User: The target is a Panacea domain-containing protein from Staphylococcaceae, and the binder is a 91-residue minibinder. What does the site look like, and how does the starting design meet it?
Target: MAKAELIAKYLIKRAREYNISDVSPLKLQKLLYLAYEEFVKVHRRPLFNGDFEVWRHGPVVRNIYDEYKVFGSEVISLDTSVKESELTKDTKEIVNKVINEHGHKSAWDLVDETHRKDGPWYIKMERGESIIEFDDIKKVVEK
Starting binder: GLSGLSPEERYRVRERRLRRAFRRFKRALRRYRRAKPGKRKKAKKAYKKAEKALLKATEAYLKAEKAYPKKLGRPLSPSNEMRKFFKQGDN

Co-folded model of the target and the binder:
Amino acid sequence: MAKAELIAKYLIKRAREYNISDVSPLKLQKLLYLAYEEFVKVHRRPLFNGDFEVWRHGPVVRNIYDEYKVFGSEVISLDTSVKESELTKDTKEIVNKVINEHGHKSAWDLVDETHRKDGPWYIKMERGESIIEFDDIKKVVEK
Amino acid sequence: GLSGLSPEERYRVRERRLRRAFRRFKRALRRYRRAKPGKRKKAKKAYKKAEKALLKATEAYLKAEKAYPKKLGRPLSPSNEMRKFFKQGDN
Repeated sequence: MAKAELIAKYLIKRAREYNISDVSPLKLQKLLYLAYEEFVKVHRRPLFNGDFEVWRHGPVVRNIYDEYKVFGSEVISLDTSVKESELTKDTKEIVNKVINEHGHKSAWDLVDETHRKDGPWYIKMERGESIIEFDDIKKVVEK
Repeated sequence: GLSGLSPEERYRVRERRLRRAFRRFKRALRRYRRAKPGKRKKAKKAYKKAEKALLKATEAYLKAEKAYPKKLGRPLSPSNEMRKFFKQGDN
């Protein structure tokens, strides 16, 4: 199972290859969440080890936030050299699917999607809970 | 080389180094993007060097952010300057 850091780098790399030039830290977090959600929907297992935190603007992986927060609201402009041999075919396919389906949307459109009332973020926020675990996501995508 | 500084002072040095490395990286990247054909190779080399420096400064800052609250026995918040820095262009 790949680390979230490697998957985030792959998301940035593939987005650029799809001519998506606006991947900010916020947009990266939303794409990462949607990739995780889609992976659970298709494969019924976690995309990576780790949970999402419930933040005002949707689910956040803390260590990915820390890595990229230096960019603020600007586009992430780091070189995204990625050891793709450490990623499974299943992971790459889901990342590619999510970028194709959602990568053209604005970060704020993606935030709205993570805020949907039947989604894990909204359910946790309504309960005053701060963590979205794999099981929380699995319950939602099964129904 | 941070001997003689308190843990909090060492953390603040890491903040300043990160902000400086980011500004240098952005400048080098801008110069690379605007470089004329005869200057692009040199500008690319400078940009990649600045990028490596930014990554090292980020790693050092994150290690300090994790380590220094434990050494202090209390939470350690970013300075006001660092808060503004993380929110530069924030929405």

Model: The site mixes greasy and charged ground. The target's V70, F71 and L78 form an oily stretch, ringed by charged residues such as D66, K69, E74 and D79, with P25, L26, R56 and W108 further along. The binder is mainly three helices. On helix 1, its L18, F22 and F25 cover the oily stretch, while K26 pairs with the target's E74. On helix 2, L55 meets L78, K48 pairs with D79 and E65 pairs with K69. F85 and F86, near the end of the chain, reach V70. All of this is modelled: both the structures and the binding effects come from computation, not from measurement.

User: Start with S79E on helix 3 and N91R in the tail loop. Might this candidate be expected to bind the target more poorly?

Model: No, it should bind far better, so both swaps carry forward. Position 79 has no steady contact before or after. N91 sits loosely by the target's H57, S73 and W108, and R91 sits just as loosely by R56 and H57. The pose shifts, moving the binder's F86 from K69 and V70 to P25 and Y65, while F85 leaves V70. These contacts don't clearly explain so large a predicted gain, and the two swaps share the credit.

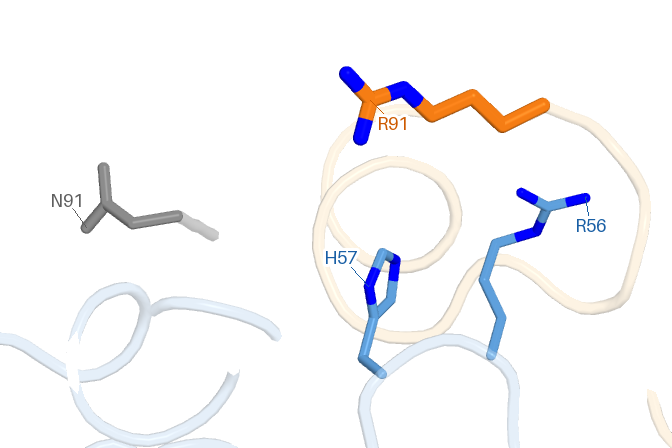
N91R beside the target's R56 and H57 (blue), with the old side chain in gray and the new one in orange. The close-ups each come from a single predicted structure, whose polar contacts are dashed; a bond that most other predictions lack is treated as absent in the text.

User: From the current lead, take T58Q and E65Y, both on helix 2. Do they improve binding, or are they a liability?

Model: They're a liability, and a large one by prediction. T58 sits lightly against the target's D66 and E67, while E65 pairs with K69 despite lying near the like-charged D66. With both swaps, the model can't settle on a way to dock the binder. A likely reason is that tyrosine has no negative charge to offer K69, though T58Q may share the blame.

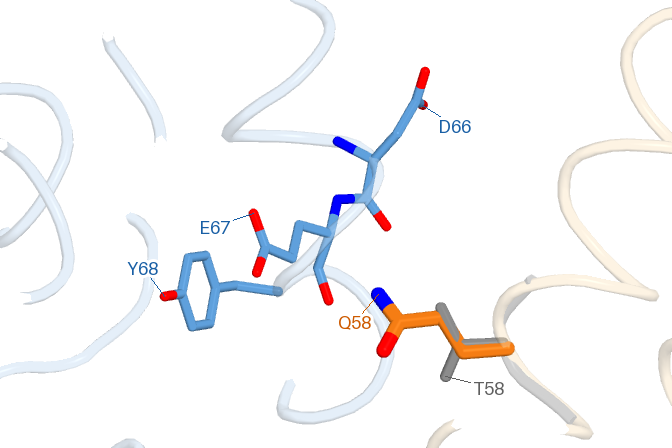
T58Q near the target's D66, E67 and Y68.

User: Next, K84Y on helix 3 and Q88Y in the tail loop. Assess whether this pair damages binding to the target.

Model: It does; predicted binding suffers, though not drastically. Neither original residue has a steady contact. Y84 finds none either, and Y88 only brushes the target's S73. The binder's F85 even gains a contact with Y65, so the contacts don't account for the loss.

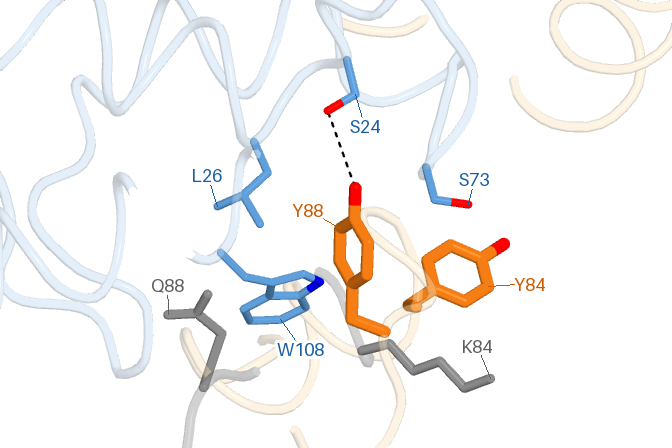
Q88Y and K84Y, with the target's S24, L26, S73 and W108.

User: Now L76V, in the loop before helix 3, again with K84Y. Does binding survive intact?

Model: No, it is predicted to weaken badly. Neither position touches the target steadily, before or after. The losses appear elsewhere: the binder's F25 comes off L78 and F86 comes off Y65. Less greasy contact may be part of the cost, but which swap is responsible can't be told.

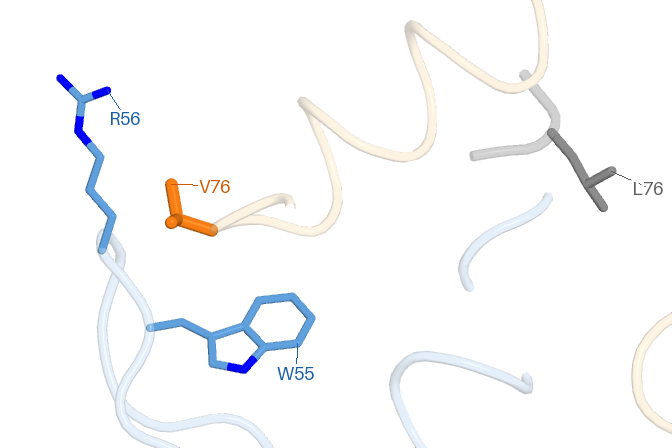
L76V, with the target's W55 and R56 nearby.

User: Predict the consequence of Y47R on helix 2 plus E81D on helix 3 for target engagement.

Model: Probably much weaker engagement. Y47 rests lightly near the target's S77 and D79, and R47 gains a salt bridge with D79. E81 has no steady contact, while D81 grazes W55 and Y65. The whole pose shifts, and the contacts don't say why the candidate falls so far. A new salt bridge is evidently no guarantee of a better prediction.

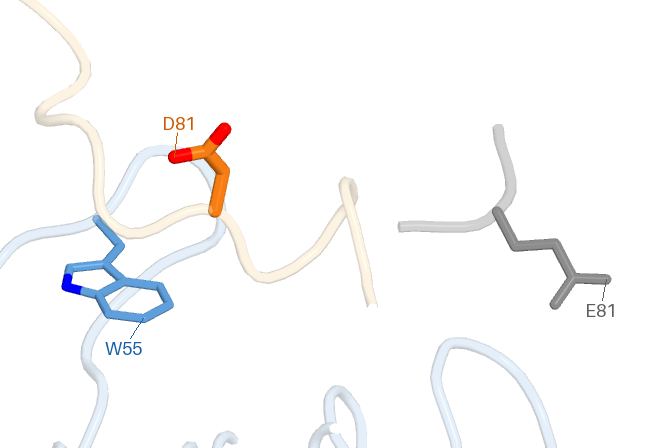
E81D beside the target's W55.

User: What about L29E on helix 1, together with E65Y? Does this make the current lead a weaker binder of the target?

Model: Yes, much weaker by prediction. L29 only skims the target's S77, whereas E65 holds the salt bridge with K69. The model finds no dependable placement for the candidate. Losing the charge opposite K69 is again a plausible reason, but L29E isn't cleared by this result.

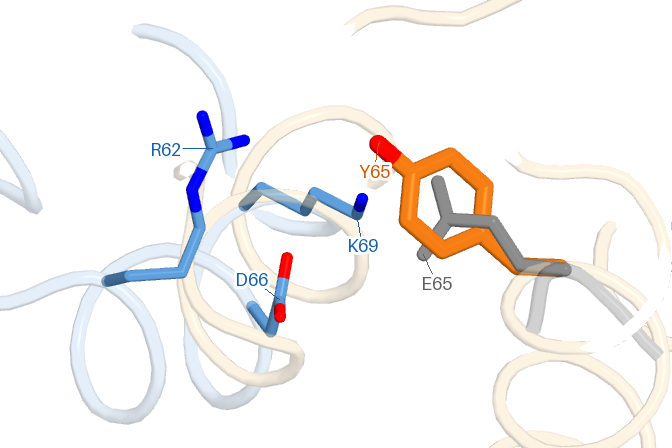
E65Y among the target's R62, D66 and K69.

User: Try three swaps at once: L29E, T58Q and Q88Y. Might this candidate be expected to bind the target more poorly?

Model: Yes, somewhat poorer binding is expected, despite a longer list of contacts. E29 hydrogen-bonds to the target's S77. Q58 packs on E67 and its side chain bonds to that residue's backbone. Y88 bonds to S24 and packs on L26, S73 and W108. The binder's Y47, D90 and R91 add hydrogen bonds to S77, R56 and H57. Nothing here explains the loss.

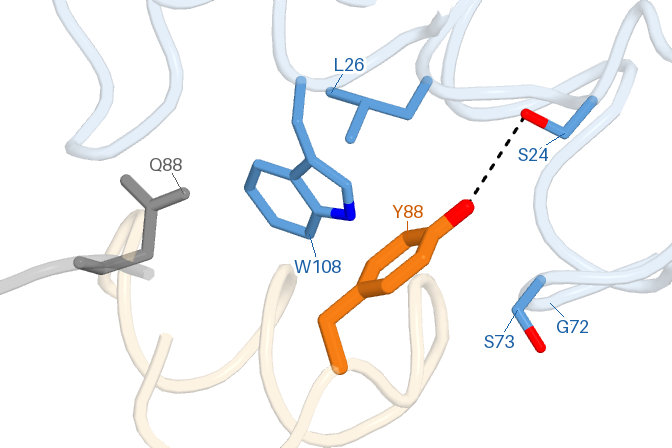
Q88Y with the target's S24, L26, G72, S73 and W108.

User: Back on helix 1, consider F22Y with F25Y. Do these swaps improve binding, or are they a liability?

Model: They're a liability, with a large predicted loss. F22 packs on the target's V70, F71 and E74, and F25 on F71, S77 and L78. With two tyrosines, no reliable pose emerges. Each swap adds a polar hydroxyl to a ring facing mostly greasy residues, which probably suits this patch badly.

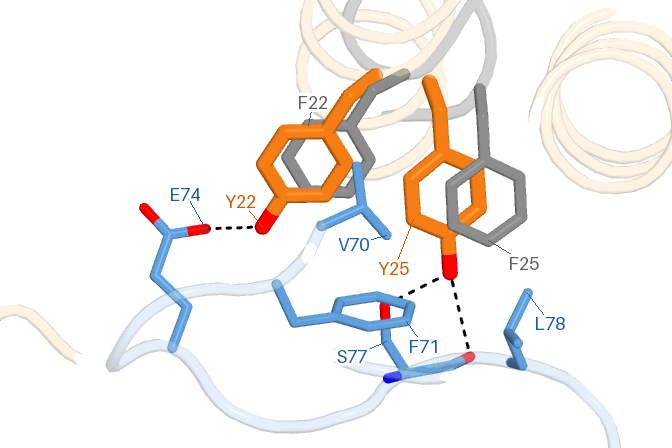
F25Y and F22Y against the target's V70, F71, E74, S77 and L78.

User: Assess whether L55K on helix 2, with G89M in the tail loop, damages binding to the target.

Model: It does, severely, by prediction. L55 packs on the target's L78, while G89 has no steady contact. The candidate can't be docked with any confidence. Putting a charged lysine against a greasy leucine is the likeliest problem, although G89M could contribute.

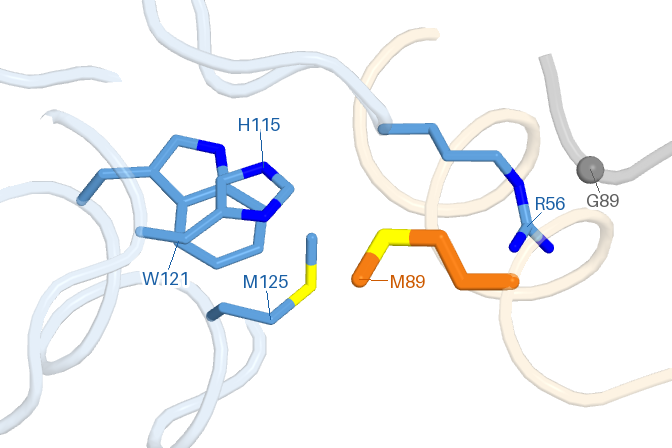
G89M, with the target's R56, H115, W121 and M125.

User: Does binding survive Y47N and E51Q on helix 2, plus F85M on helix 3?

Model: No, it is predicted to weaken greatly, with no trustworthy pose. Y47 sits lightly by the target's S77 and D79, and F85 lightly by G72. E51 does more: it packs on L78 and D79, and its side chain bonds to D79's backbone. Glutamine would remove a like charge near D79, yet that doesn't rescue the trio. The contacts can't say which swap costs most.

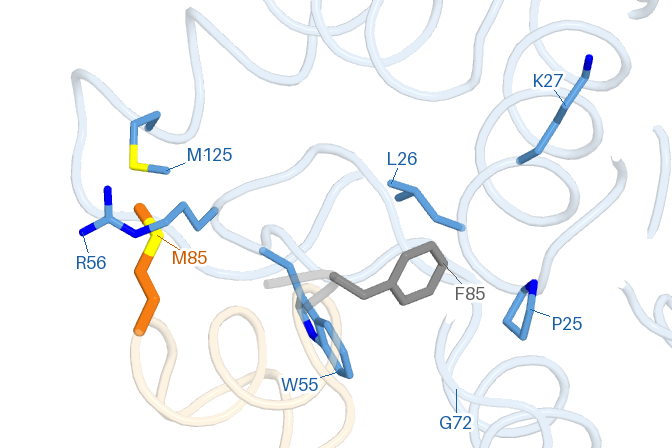
F85M near the target's P25, L26, K27, W55, R56, G72 and M125.

User: Now F22Y with S77A, the latter in the binder's own loop rather than at the target's S77. What is the predicted consequence for target engagement?

Model: Probably much weaker engagement. The binder's S77 has no steady contact to lose, whereas F22 packs on the target's V70, F71 and E74. The model again fails to place the candidate. The added hydroxyl at position 22 is the likelier culprit, but S77A came along with it.

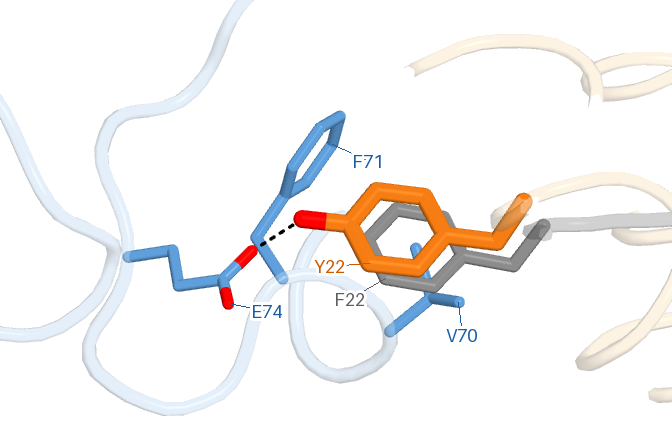
F22Y against the target's V70, F71 and E74.

User: Take L29E and Q88Y without T58Q. Does that make this binder a weaker binder of the target?

Model: No, a stronger one by prediction, and both swaps carry forward. E29 trades a light touch for a hydrogen bond to the target's S77, a polar match that may help. Y88 packs on L26, S73 and W108. Elsewhere, the binder's Y47 bonds to S77's backbone, L54 packs on F71 and E79 pairs with R56. The earlier trio differs only by T58Q, so in this setting T58Q itself is predicted to be harmful, even with its extra contacts.

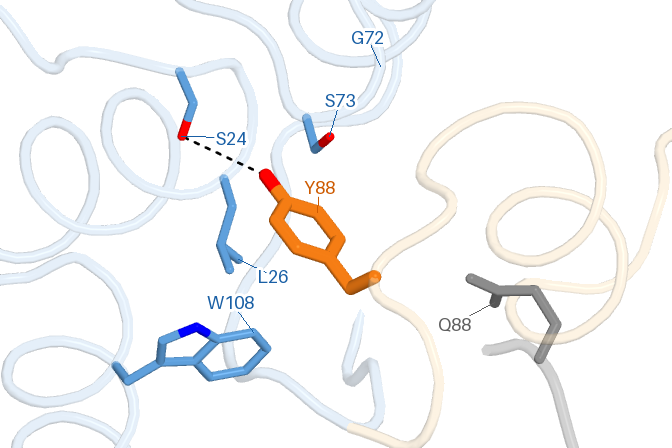
Q88Y packed among the target's S24, L26, G72, S73 and W108.

User: From this new lead, might E65Y, K84Y and F85W together be expected to bind the target more poorly?

Model: Yes, far poorer binding is expected, and the pose is unreliable. E65 pairs with the target's K69 and F85 packs on that same lysine, while K84 has no steady contact. Loss of the negative charge at 65 is a reasonable suspect, but this mixture doesn't judge F85W or K84Y alone.

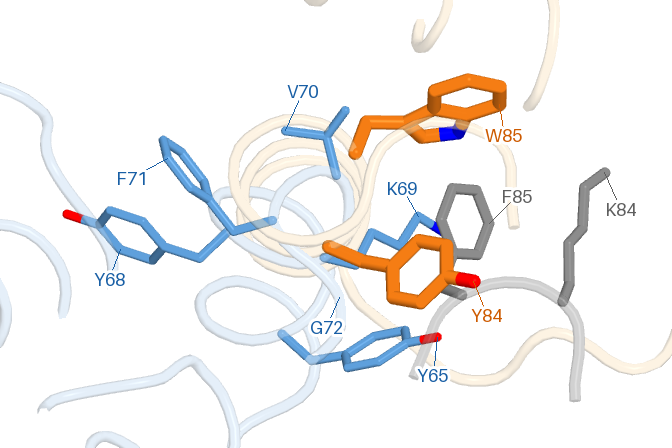
F85W and K84Y, with the target's Y65, Y68, K69, V70, F71 and G72.

User: Next, F85W on helix 3 with F86G and G89V in the loop after it. Do they improve binding, or are they a liability?

Model: They improve it, by prediction, and all three carry forward. W85 packs on the target's K69 and V70, where F85 met only K69. G86 gives up F86's packing on P25 and Y65 and its backbone bond with S73. V89 lightly touches H57 and W108, and the binder's Y88 moves from S73 to P25. Tryptophan's larger aromatic surface may outweigh the losses, though the three swaps aren't separated.

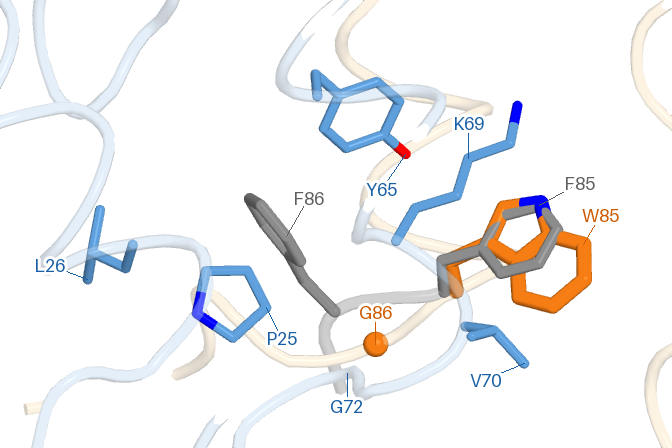
F85W and F86G, with the target's P25, L26, Y65, K69, V70 and G72.

User: Assess whether Y47R, T58Q and E65Y, all on helix 2, damage binding to the target.

Model: They do, heavily, by prediction. In the current lead, Y47's side chain bonds to the backbone of the target's S77, T58 packs on E67 and E65 pairs with K69. With all three replaced, no dependable pose remains. E65Y again removes the charge that K69 pairs with, which probably hurts, but the blame is shared.

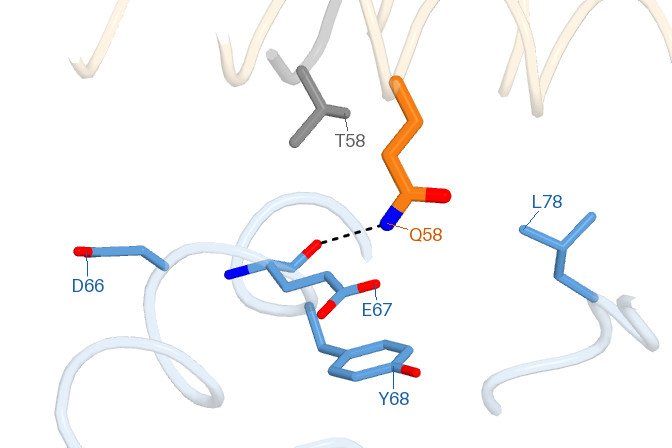
T58Q beside the target's D66, E67, Y68 and L78.

User: Does binding survive K42R on helix 2, K84Y on helix 3 and D90E in the tail loop?

Model: No, it is predicted to weaken greatly. Positions 42 and 84 have no steady contact before or after. E90 gains a salt bridge with the target's R56, while the binder's Y88 loses its packing on P25. That one lost contact hardly explains so large a drop.

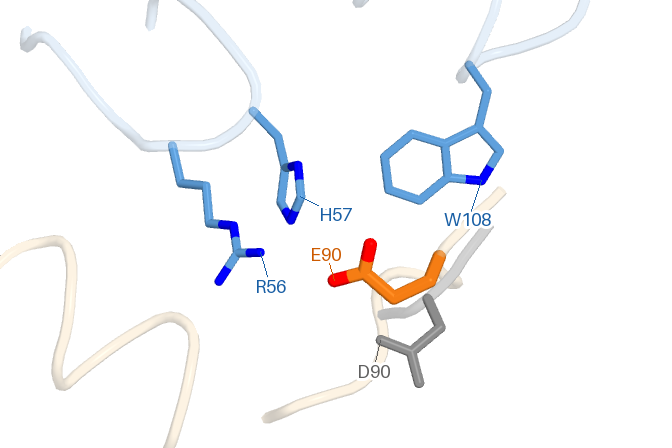
D90E near the target's R56, H57 and W108.

User: Last, predict the consequence of M82E and W85H, both on helix 3, for target engagement.

Model: Probably much weaker engagement. M82 packs on the target's W55 and R56, and E82 keeps only W55. W85 packs on K69 and V70, but H85 merely grazes Y65. The pose shifts, costing L54's contact with F71 and E79's salt bridge with R56. Histidine's smaller, more polar ring probably covers less greasy surface, though M82E may also contribute.

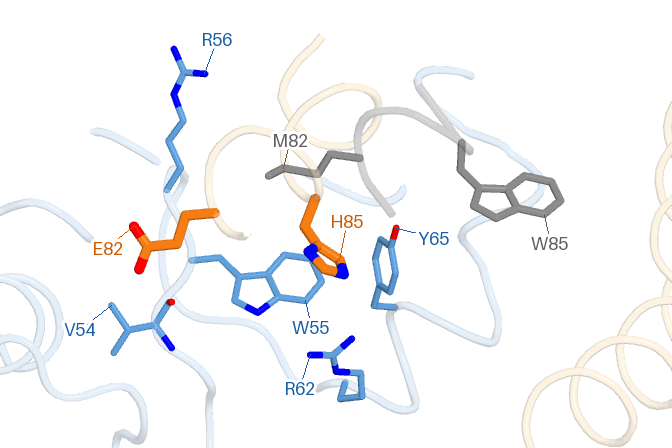
W85H and M82E, with the target's V54, W55, R56, R62 and Y65.

User: So which design finishes as the overall best?

Model: The lead carrying S79E, N91R, L29E, Q88Y, F85W, F86G and G89V. It is predicted to bind far better than the start, with a confident modelled interface.
Final binder: GLSGLSPEERYRVRERRLRRAFRRFKRAERRYRRAKPGKRKKAKKAYKKAEKALLKATEAYLKAEKAYPKKLGRPLSPENEMRKWGKYVDR

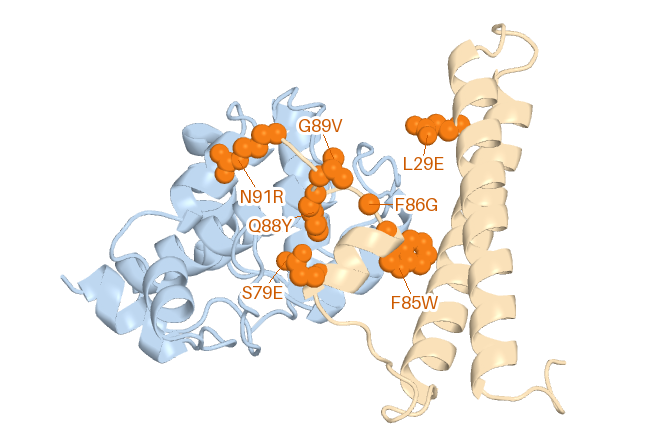
The final complex, with the target in pale blue, the binder in pale orange and side chains that differ from the start as orange spheres.

User: What does this target want from a binder?

Model: The predictions favor a greasy core on helix 1. L18, F22 and F25 cover the target's V70, F71 and L78, and both candidates with F22Y fared badly. L54 and L55 extend that core from helix 2, where a lysine at 55 looks risky.

Around it, charges should oppose the target's: K26 to E74, K48 to D79, E65 to K69. E65Y appears in four poor candidates, always in company. Position 29 favors a polar glutamate facing S77, and position 58 favors threonine over the larger glutamine, the one swap isolated here. Y47 is best kept, since its replacements appear only in losing mixtures.

Towards the tail, a broad aromatic suits position 85 against K69 and V70, and a tyrosine suits 88 near P25, L26 and H57, though both also appear in losing mixtures. E79 can pair with R56, and in the final model R91 pairs with D112 and packs on W108. K84Y is worth avoiding, having featured in four losing candidates, but never alone. Finally, extra contacts don't guarantee a better prediction, and whether any of these designs truly binds remains unknown.